Target, a bacterial PadR N-terminal domain-containing transcription regulator: MKPFNIEISNLSKNCNEALILAILSEEKKHGYQIALEVEERSGGMFKFNHGTLYPILHKLEKDGLVTGTWEEESIKRKRKYYSLSNKGKEYLAGQQAGWQNFFRAFFEIMGKGIR

Starting design, an 83-residue minibinder: SMSEEELEREAMLFFLAQLNRQPGGDLEEIRRDPPSFEEDEAFIAEVKPELPPAERRRLAEVVQRVTEAFLALLERQRRRAAQ

In silico complex, binder last:
Amino acid sequence: MKPFNIEISNLSKNCNEALILAILSEEKKHGYQIALEVEERSGGMFKFNHGTLYPILHKLEKDGLVTGTWEEESIKRKRKYYSLSNKGKEYLAGQQAGWQNFFRAFFEIMGKGIR
Amino acid sequence: SMSEEELEREAMLFFLAQLNRQPGGDLEEIRRDPPSFEEDEAFIAEVKPELPPAERRRLAEVVQRVTEAFLALLERQRRRAAQ
Repeated sequence: MKPFNIEISNLSKNCNEALILAILSEEKKHGYQIALEVEERSGGMFKFNHGTLYPILHKLEKDGLVTGTWEEESIKRKRKYYSLSNKGKEYLAGQQAGWQNFFRAFFEIMGKGIR
Repeated sequence: SMSEEELEREAMLFFLAQLNRQPGGDLEEIRRDPPSFEEDEAFIAEVKPELPPAERRRLAEVVQRVTEAFLALLERQRRRAAQ
């Protein structure tokens, strides 16, 4: 896997994608579940609403990073579930490595050793 | 109490959370109206109400410095793009 290059212009995009992919790495979920779990597991630190979440999911699906499947919950009710693809797993690993490298470099500049 | 590494990790997360709450994740919006120390402290208290006040203040100080560092990096990037 290749570490992603995290740049200032991509911070929010890369963070939001990583959060969604990390939630999906455990099991498939529909979009409402993804939003709830991000908010719950971050203690309210991170949030998604309808207008921000679904365009990201659409892009991730278009890029082959997640797979959407329609499942019937009951008669006359269906719901789209998202699951992490194999490409998505590699992408998430690259993001995780990229964030680790970014954090390290950033805090070395700010850190105690700069004196 | 948090180690220096834990403070840095948490502070970065709080900074990224502020971007998550901005429409379009706009660092320019933060540059125009950066959170005050008191606003950072309040956000930390909302998310981590169990954190002792002294630790909350320590974390807020690091969040302030992280924000300043990102704004400085943004300014450098803008100058480079203008060349």

The site was a largely hydrophobic patch of the target. Its helices supplied Leu11, Cys15, Trp99, Phe102, Phe103, Phe106, Phe107 and Met110, with polar Ser12 and Asn16 alongside. Its loops added Ile8, Ser9 and the stretch from Gly44 to Lys47. The binder met this surface mainly with its first and fourth helices.

All structures and shifts in binding described here were computed, and none was checked by experiment. Each trial altered the best design so far, called the parent.

## Trial 1: L16P, A17V, L73A, L74W

With these changes, predicted binding went down sharply. No reliable complex emerged. In the parent, binder Leu16 had rested against target Leu11, Cys15, Phe46 and Trp99, with binder Ala17 beside target Met45 and Phe46. Proline disrupts helices and was a plausible culprit, though L73A also shortened a side chain that reached target Ile8 and Phe106.

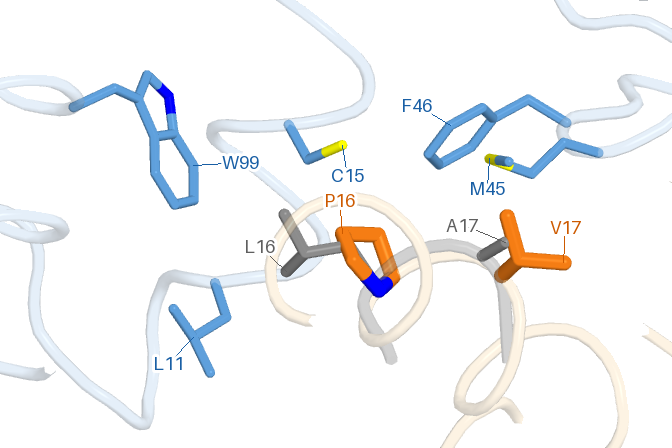
L16P and A17V overlaid on the parent's pose near target Leu11, Met45, Phe46 and Trp99, with old side chains gray, new ones orange and target residues blue. These views use one predicted model apiece and draw its polar contacts as dashes; only those that persist from model to model count as bonds in the text.

## Trial 2: N20Q, L74Y, R76E, Q77E

Predicted binding strength for this variant seemed higher, and it became the parent. Binder Gln20 kept the asparagine's hydrogen bonds to target Asn16 and the Lys47 backbone. On the fourth helix, Tyr74 settled against target Ile8, Glu77 hydrogen-bonded to target Ser9, and Glu76 made no lasting contact. Binder Arg21 also gained a bond to the target's Met45 backbone. A better grip on the target's loops may have helped, but no change was isolated.

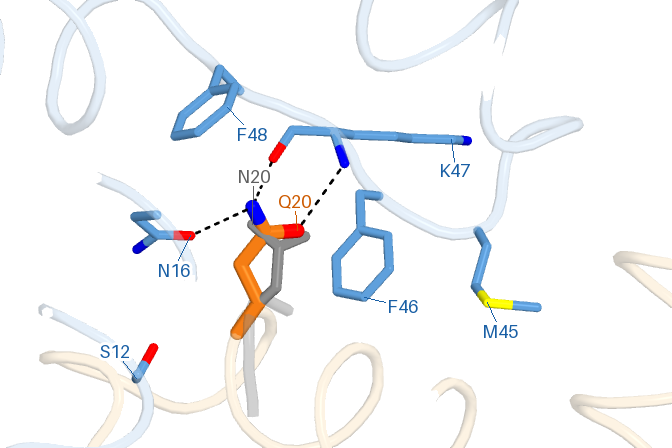
N20Q beside target Asn16, Phe46 and Lys47.

## Trial 3: L13A, L19E

Once these changes were made, the modelled interaction was badly undermined. Binder Ala13 still touched target Met45, but Glu19 kept only target Ser12, losing the leucine's contact with target Leu11. Binder Leu16 also parted from target Trp99. Bringing a charge to the rim of a greasy patch was probably costly.

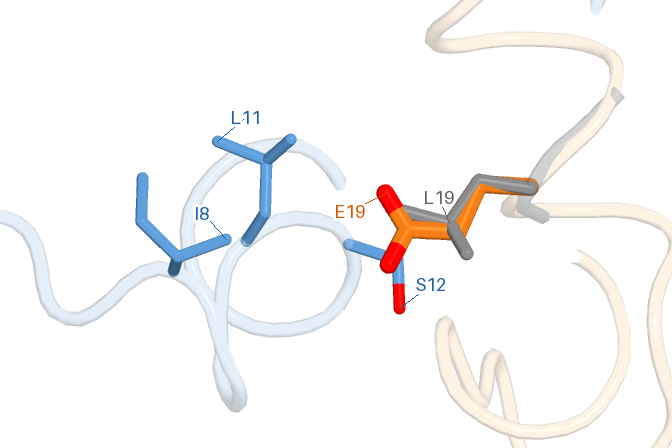
L19E near target Ile8, Leu11 and Ser12.

## Trial 4: E8Q, G24S, F43L, F70I

The computed result was essentially unaltered binding, so the parent stayed. Binder Gln8 lay against target Phe107 as the glutamate had, while Ile70 kept target Ile8, Leu11 and Phe106 but no longer reached Phe102. Binder Ser24 and Leu43 made no stable contact, and binder Phe14 lost target Met45. The changes may have been individually neutral, or may have cancelled out.

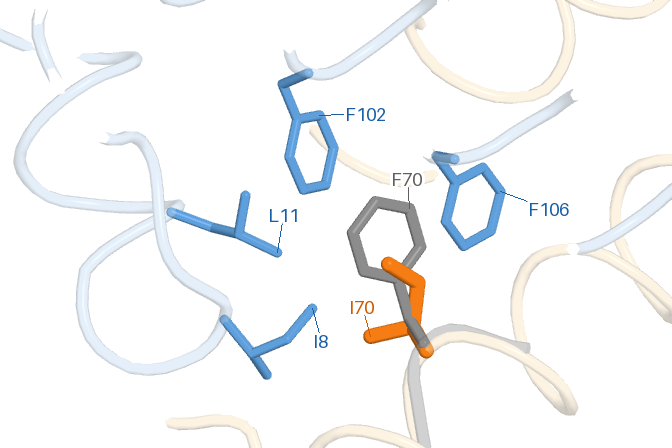
F70I among target Ile8, Leu11, Phe102 and Phe106.

## Trial 5: E8Y, V66M, F70Y, Y74L

For this set, the model expected binding to fall. Binder Tyr8 added target Met110, and Leu74 still met target Ile8, but Met66 lost target Phe107. Binder Tyr70 hydrogen-bonded to the target's Ile8 backbone while giving up target Phe102 and Phe106. The new bond apparently did not make up for the lost aromatic contacts.

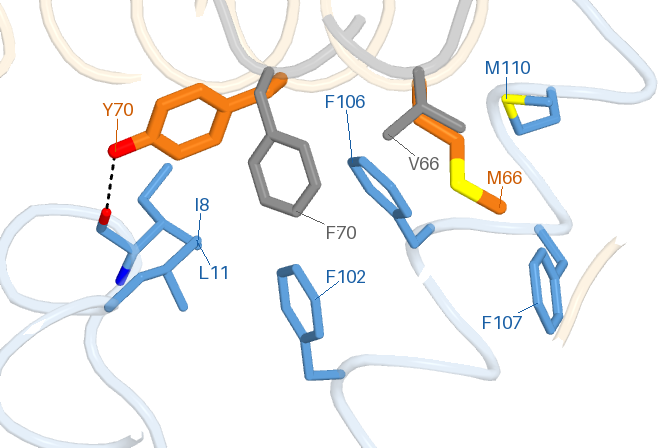
F70Y and V66M with target Ile8, Phe102, Phe106, Phe107 and Met110.

## Trial 6: F15H, R21S

What happened to predicted binding here was a steep drop. The binder could not be placed reliably. Its Phe15 had only grazed target Leu11, whereas its Arg21 had hydrogen-bonded to the target backbone at Gly44 and Met45. Serine was probably too short to reach that loop, although the histidine may have contributed too.

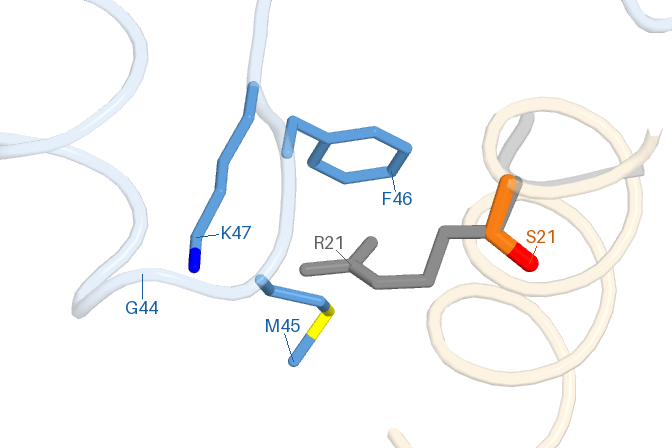
R21S beside the target loop from Gly44 to Lys47.

## Trial 7: Q20N, L27P, E38D, D40S

This variant's predicted binding strength seemed level with that of the parent, which was retained. Binder Asn20 kept the bond to target Asn16 and traded target Phe46 and Lys47 for a bond to target Ser12. The other changed residues made no lasting contact. Either amide appeared workable at position 20, perhaps because several polar partners lay within reach.

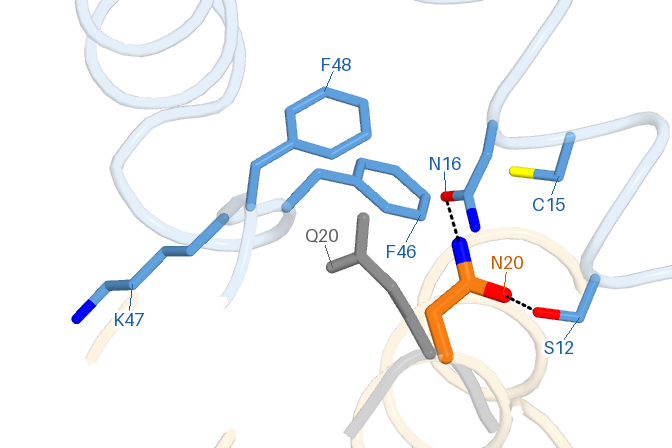
Q20N near target Ser12, Asn16, Phe46 and Lys47.

## Trial 8: E8D, E10R, L16F, L19F

With these in place, the predicted interaction was greatly weakened. Binder Asp8, Arg10 and Phe19 kept their predecessors' contacts, and Phe16 even added target Phe103. On the fourth helix, however, Val66 lost target Phe107 and Ala69 lost target Met110. Extra bulk on the first helix may have propped the other away.

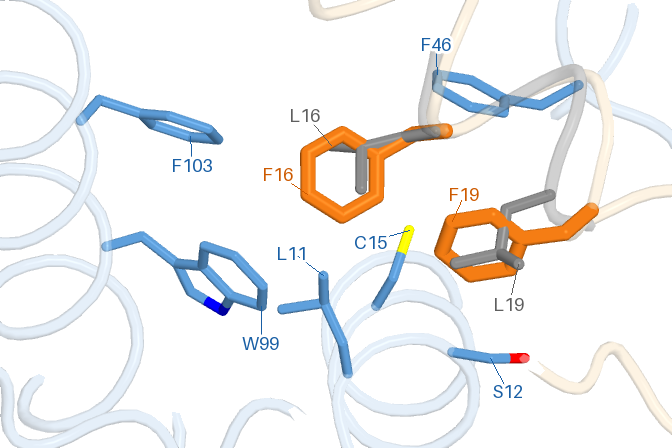
L16F and L19F against target Leu11, Ser12, Phe46, Trp99 and Phe103.

## Trial 9: E10A, L16G, R21F, L27W

The calculation gave much weaker binding for this combination. It yielded no trustworthy structure. Binder positions 10 and 27 had been peripheral, but Gly16 removed the side chain lying between target Leu11, Phe46 and Trp99, and Phe21 could not reproduce the arginine's hydrogen bonds. Either loss might have been enough.

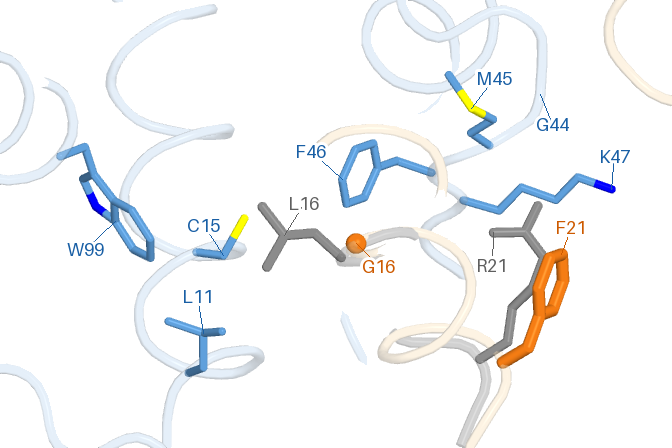
L16G and R21F near target Leu11, Gly44, Met45, Phe46 and Trp99.

## Trial 10: M12L, L13V, K48R, A69T

The model expected binding to decline with these changes. Binder Leu12 still met target Phe103, Phe106 and Phe107, Val13 added target Phe46 to Met45, and Thr69 kept target Phe106 and Met110. Binder Arg48 stayed clear, while binder Leu16 lost target Cys15. The contacts explained little, though branched side chains may have fitted less comfortably.

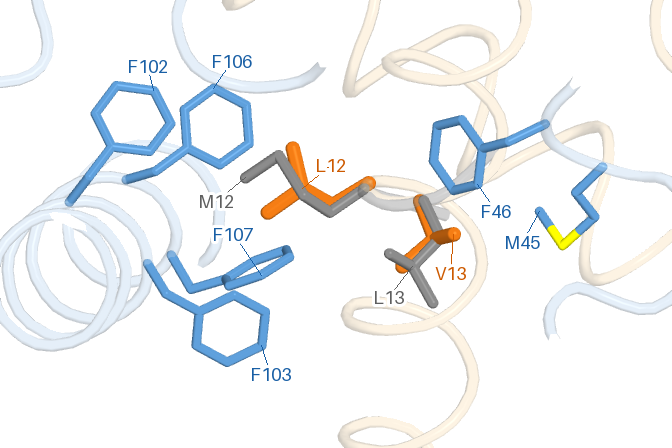
M12L and L13V with target Met45, Phe46, Phe103, Phe106 and Phe107.

## Trial 11: R9L, G25N

Predicted binding went down with this pair. Binder Leu9 brushed target Phe107 where the arginine had brushed Phe103, and Asn25 lost the glycine's faint contact with target Ser12. Binder Leu16 again slipped from target Cys15. Such small differences offered no clear cause.

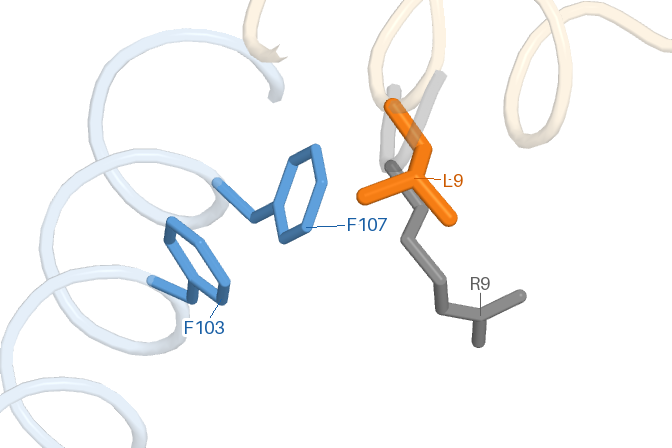
R9L near target Phe103 and Phe107.

## Trial 12: E8Q, F70I

Binding for this variant seemed stronger in the prediction, and both changes were carried forward into a new parent. As in trial 4, binder Gln8 stayed on target Phe107, and Ile70 held target Ile8, Leu11 and Phe106 without Phe102. This time binder Phe14 kept target Met45. A neutral amide may have suited the aromatic surface, or isoleucine may have fitted more neatly. The comparison suggested that G24S, F43L or both had masked the benefit earlier.

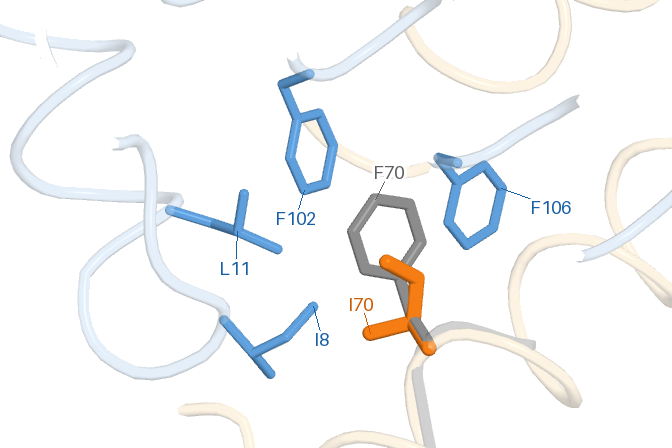
F70I with target Ile8, Leu11, Phe102 and Phe106.

## Trial 13: M12R, Q20F, V66A, E68D

Once these were introduced, the computed interaction was severely undermined. No dependable binding arrangement was found. Binder Met12 had nestled among target Phe102, Phe103, Phe106 and Phe107, an unlikely home for arginine's charge. Binder Phe20 also lacked the glutamine's hydrogen-bonding amide, and Ala66 offered less hydrophobic surface, so the blame could not be assigned.

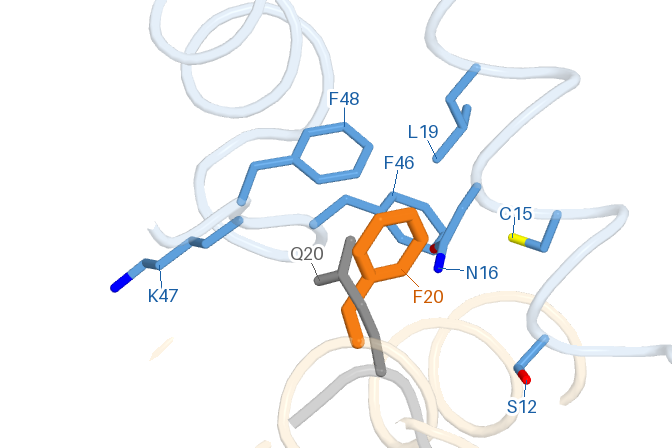
Q20F near target Ser12, Asn16, Phe46 and Lys47.

## Trial 14: R21W, A69R

This pair was computed to bind far more weakly. Binder Trp21 kept a bond to the target's Met45 backbone and leaned on target Lys47, but lost the bond to Gly44. Binder Arg69 kept target Phe106 and lost Met110. Removing the positive charge near target Lys47 evidently did not compensate, and a long, charged residue probably suited position 69 poorly.

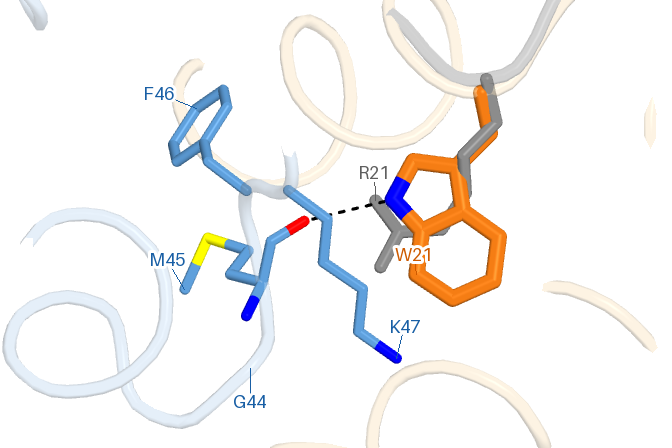
R21W beside target Gly44, Met45, Phe46 and Lys47.

## Trial 15: L16V, R21G, F43M, E77A

Here the model expected binding to fall a long way. It could not settle on a convincing complex. Binder Val16 had less reach than leucine toward target Cys15 and Trp99, and Gly21 had no side chain to offer the target's Gly44 and Met45 backbone. These seemed likelier causes than binder positions 43 and 77, which made only glancing contact in this parent.

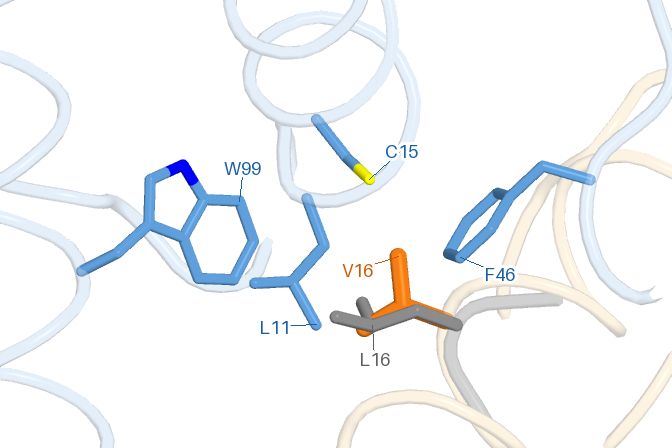
L16V among target Leu11, Cys15, Phe46 and Trp99.

## Trial 16: E10L, L27K, V66A, A69G

Predicted binding dropped steeply with this set. Binder Ala66 and Gly69 only skimmed target Phe106, where valine and alanine had together covered target Phe106, Phe107 and Met110. Binder Lys27 lost target Ile8, and Leu10 found no partner. Shrinking the fourth helix's side chains probably left hydrophobic surface uncovered, and glycine may have loosened the helix.

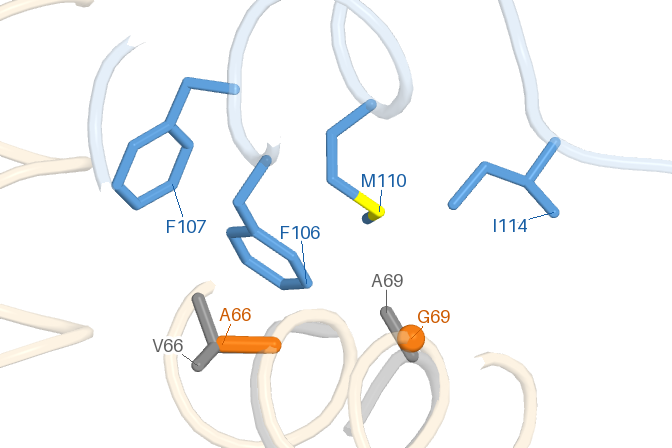
V66A and A69G facing target Phe106, Phe107 and Met110.

## Trial 17: G24R, F43L

This variant's modelled binding strength seemed lower than the parent's. Neither new residue held the target, and binder Leu13 and Phe14 both lost target Met45. Phe14 had done the same in trial 4, which shared F43L. Binder Phe43 had hardly touched target Met45 itself, but may have supported the residues that did.

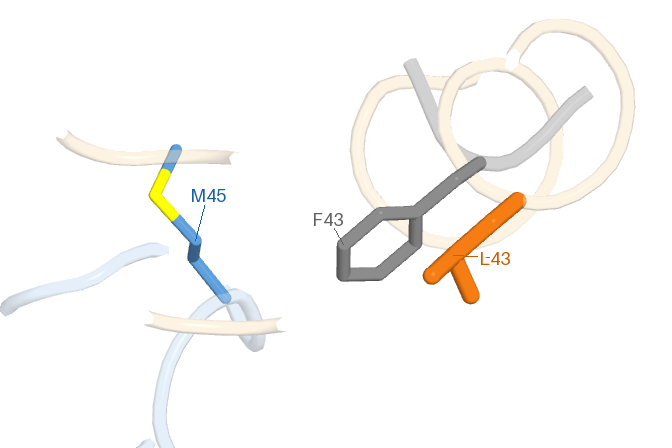
F43L near target Met45.

## Trial 18: V47I, I70R

After these changes, the predicted interaction was much poorer. Binder Ile47 kept target Met45, but Arg70 abandoned target Ile8, Leu11 and Phe106 for Phe102. The whole binder shifted, and its Met12 lost target Phe102 and Phe106. The difficulty of burying a charge at position 70 was the likelier explanation.

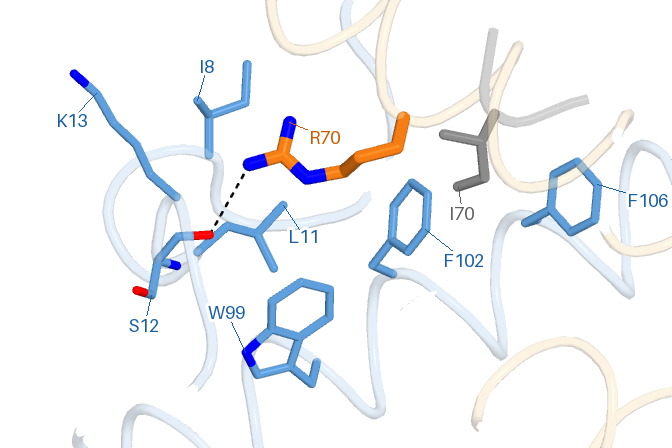
I70R near target Ile8, Leu11, Phe102 and Phe106.

## Trial 19: L19Y, I70V, L73M, E77Q

The computed outcome was far weaker binding. Binder Tyr19 added target Leu11, Met73 added target Ile109, and Gln77 remained marginal. Meanwhile binder Val70 lost target Leu11 and binder Leu16 lost target Cys15. Peripheral gains may not have offset a looser center, though the contacts did not fully explain so large a drop.

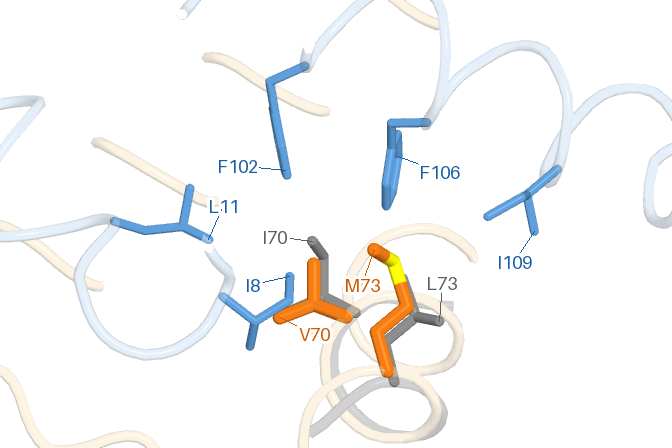
I70V and L73M with target Ile8, Leu11, Phe106 and Ile109.

## The final design

The best design came from trial 12 and carried E8Q, N20Q, F70I, L74Y, R76E and Q77E. It was predicted to bind far better than the start, with a confidently modelled interface.

Final sequence: SMSEEELQREAMLFFLAQLQRQPGGDLEEIRRDPPSFEEDEAFIAEVKPELPPAERRRLAEVVQRVTEAILALYEEERRRAAQ

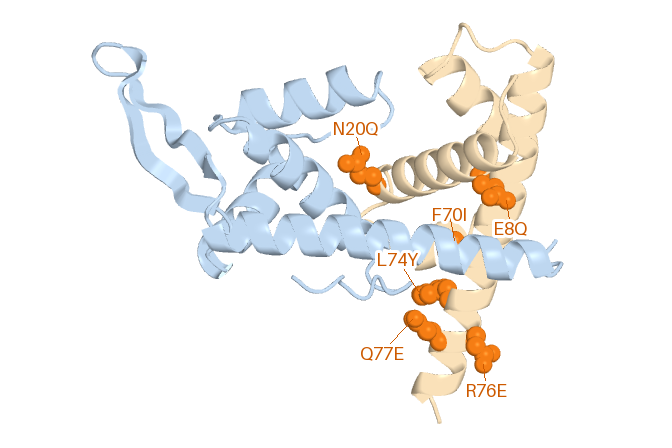
The final complex, with the target pale blue, the binder pale orange and side chains that differ from the start as orange spheres.

## What this target wants

The predictions favored a closely fitted hydrophobic core, although the grouped changes left individual preferences uncertain. On the binder's first helix, that meant flexible Met12 among the target's phenylalanines and medium-sized Leu16 against target Leu11, Cys15, Phe46 and Trp99. Nonpolar Leu13, Phe14, Ala17 and Val47 of the binder surrounded target Met45, perhaps supported by binder Phe43. On the fourth helix, compact Val66 and Ala69 covered target Phe106 and Met110, while Ile70, Leu73 and Tyr74 gathered around target Ile8.

At the edges, the favored binder had uncharged Gln8 by target Phe107, Leu19 by target Ser12, an amide at position 20 for target Asn16, and Arg21 reaching the target backbone at Gly44 and Met45.

Every variant that replaced binder Leu16 or Arg21 was predicted to bind far worse. The predictions also argued against charges at binder positions 12, 19, 69 and 70, against shrinking positions 66 and 69, and against adding bulk merely to gain contacts.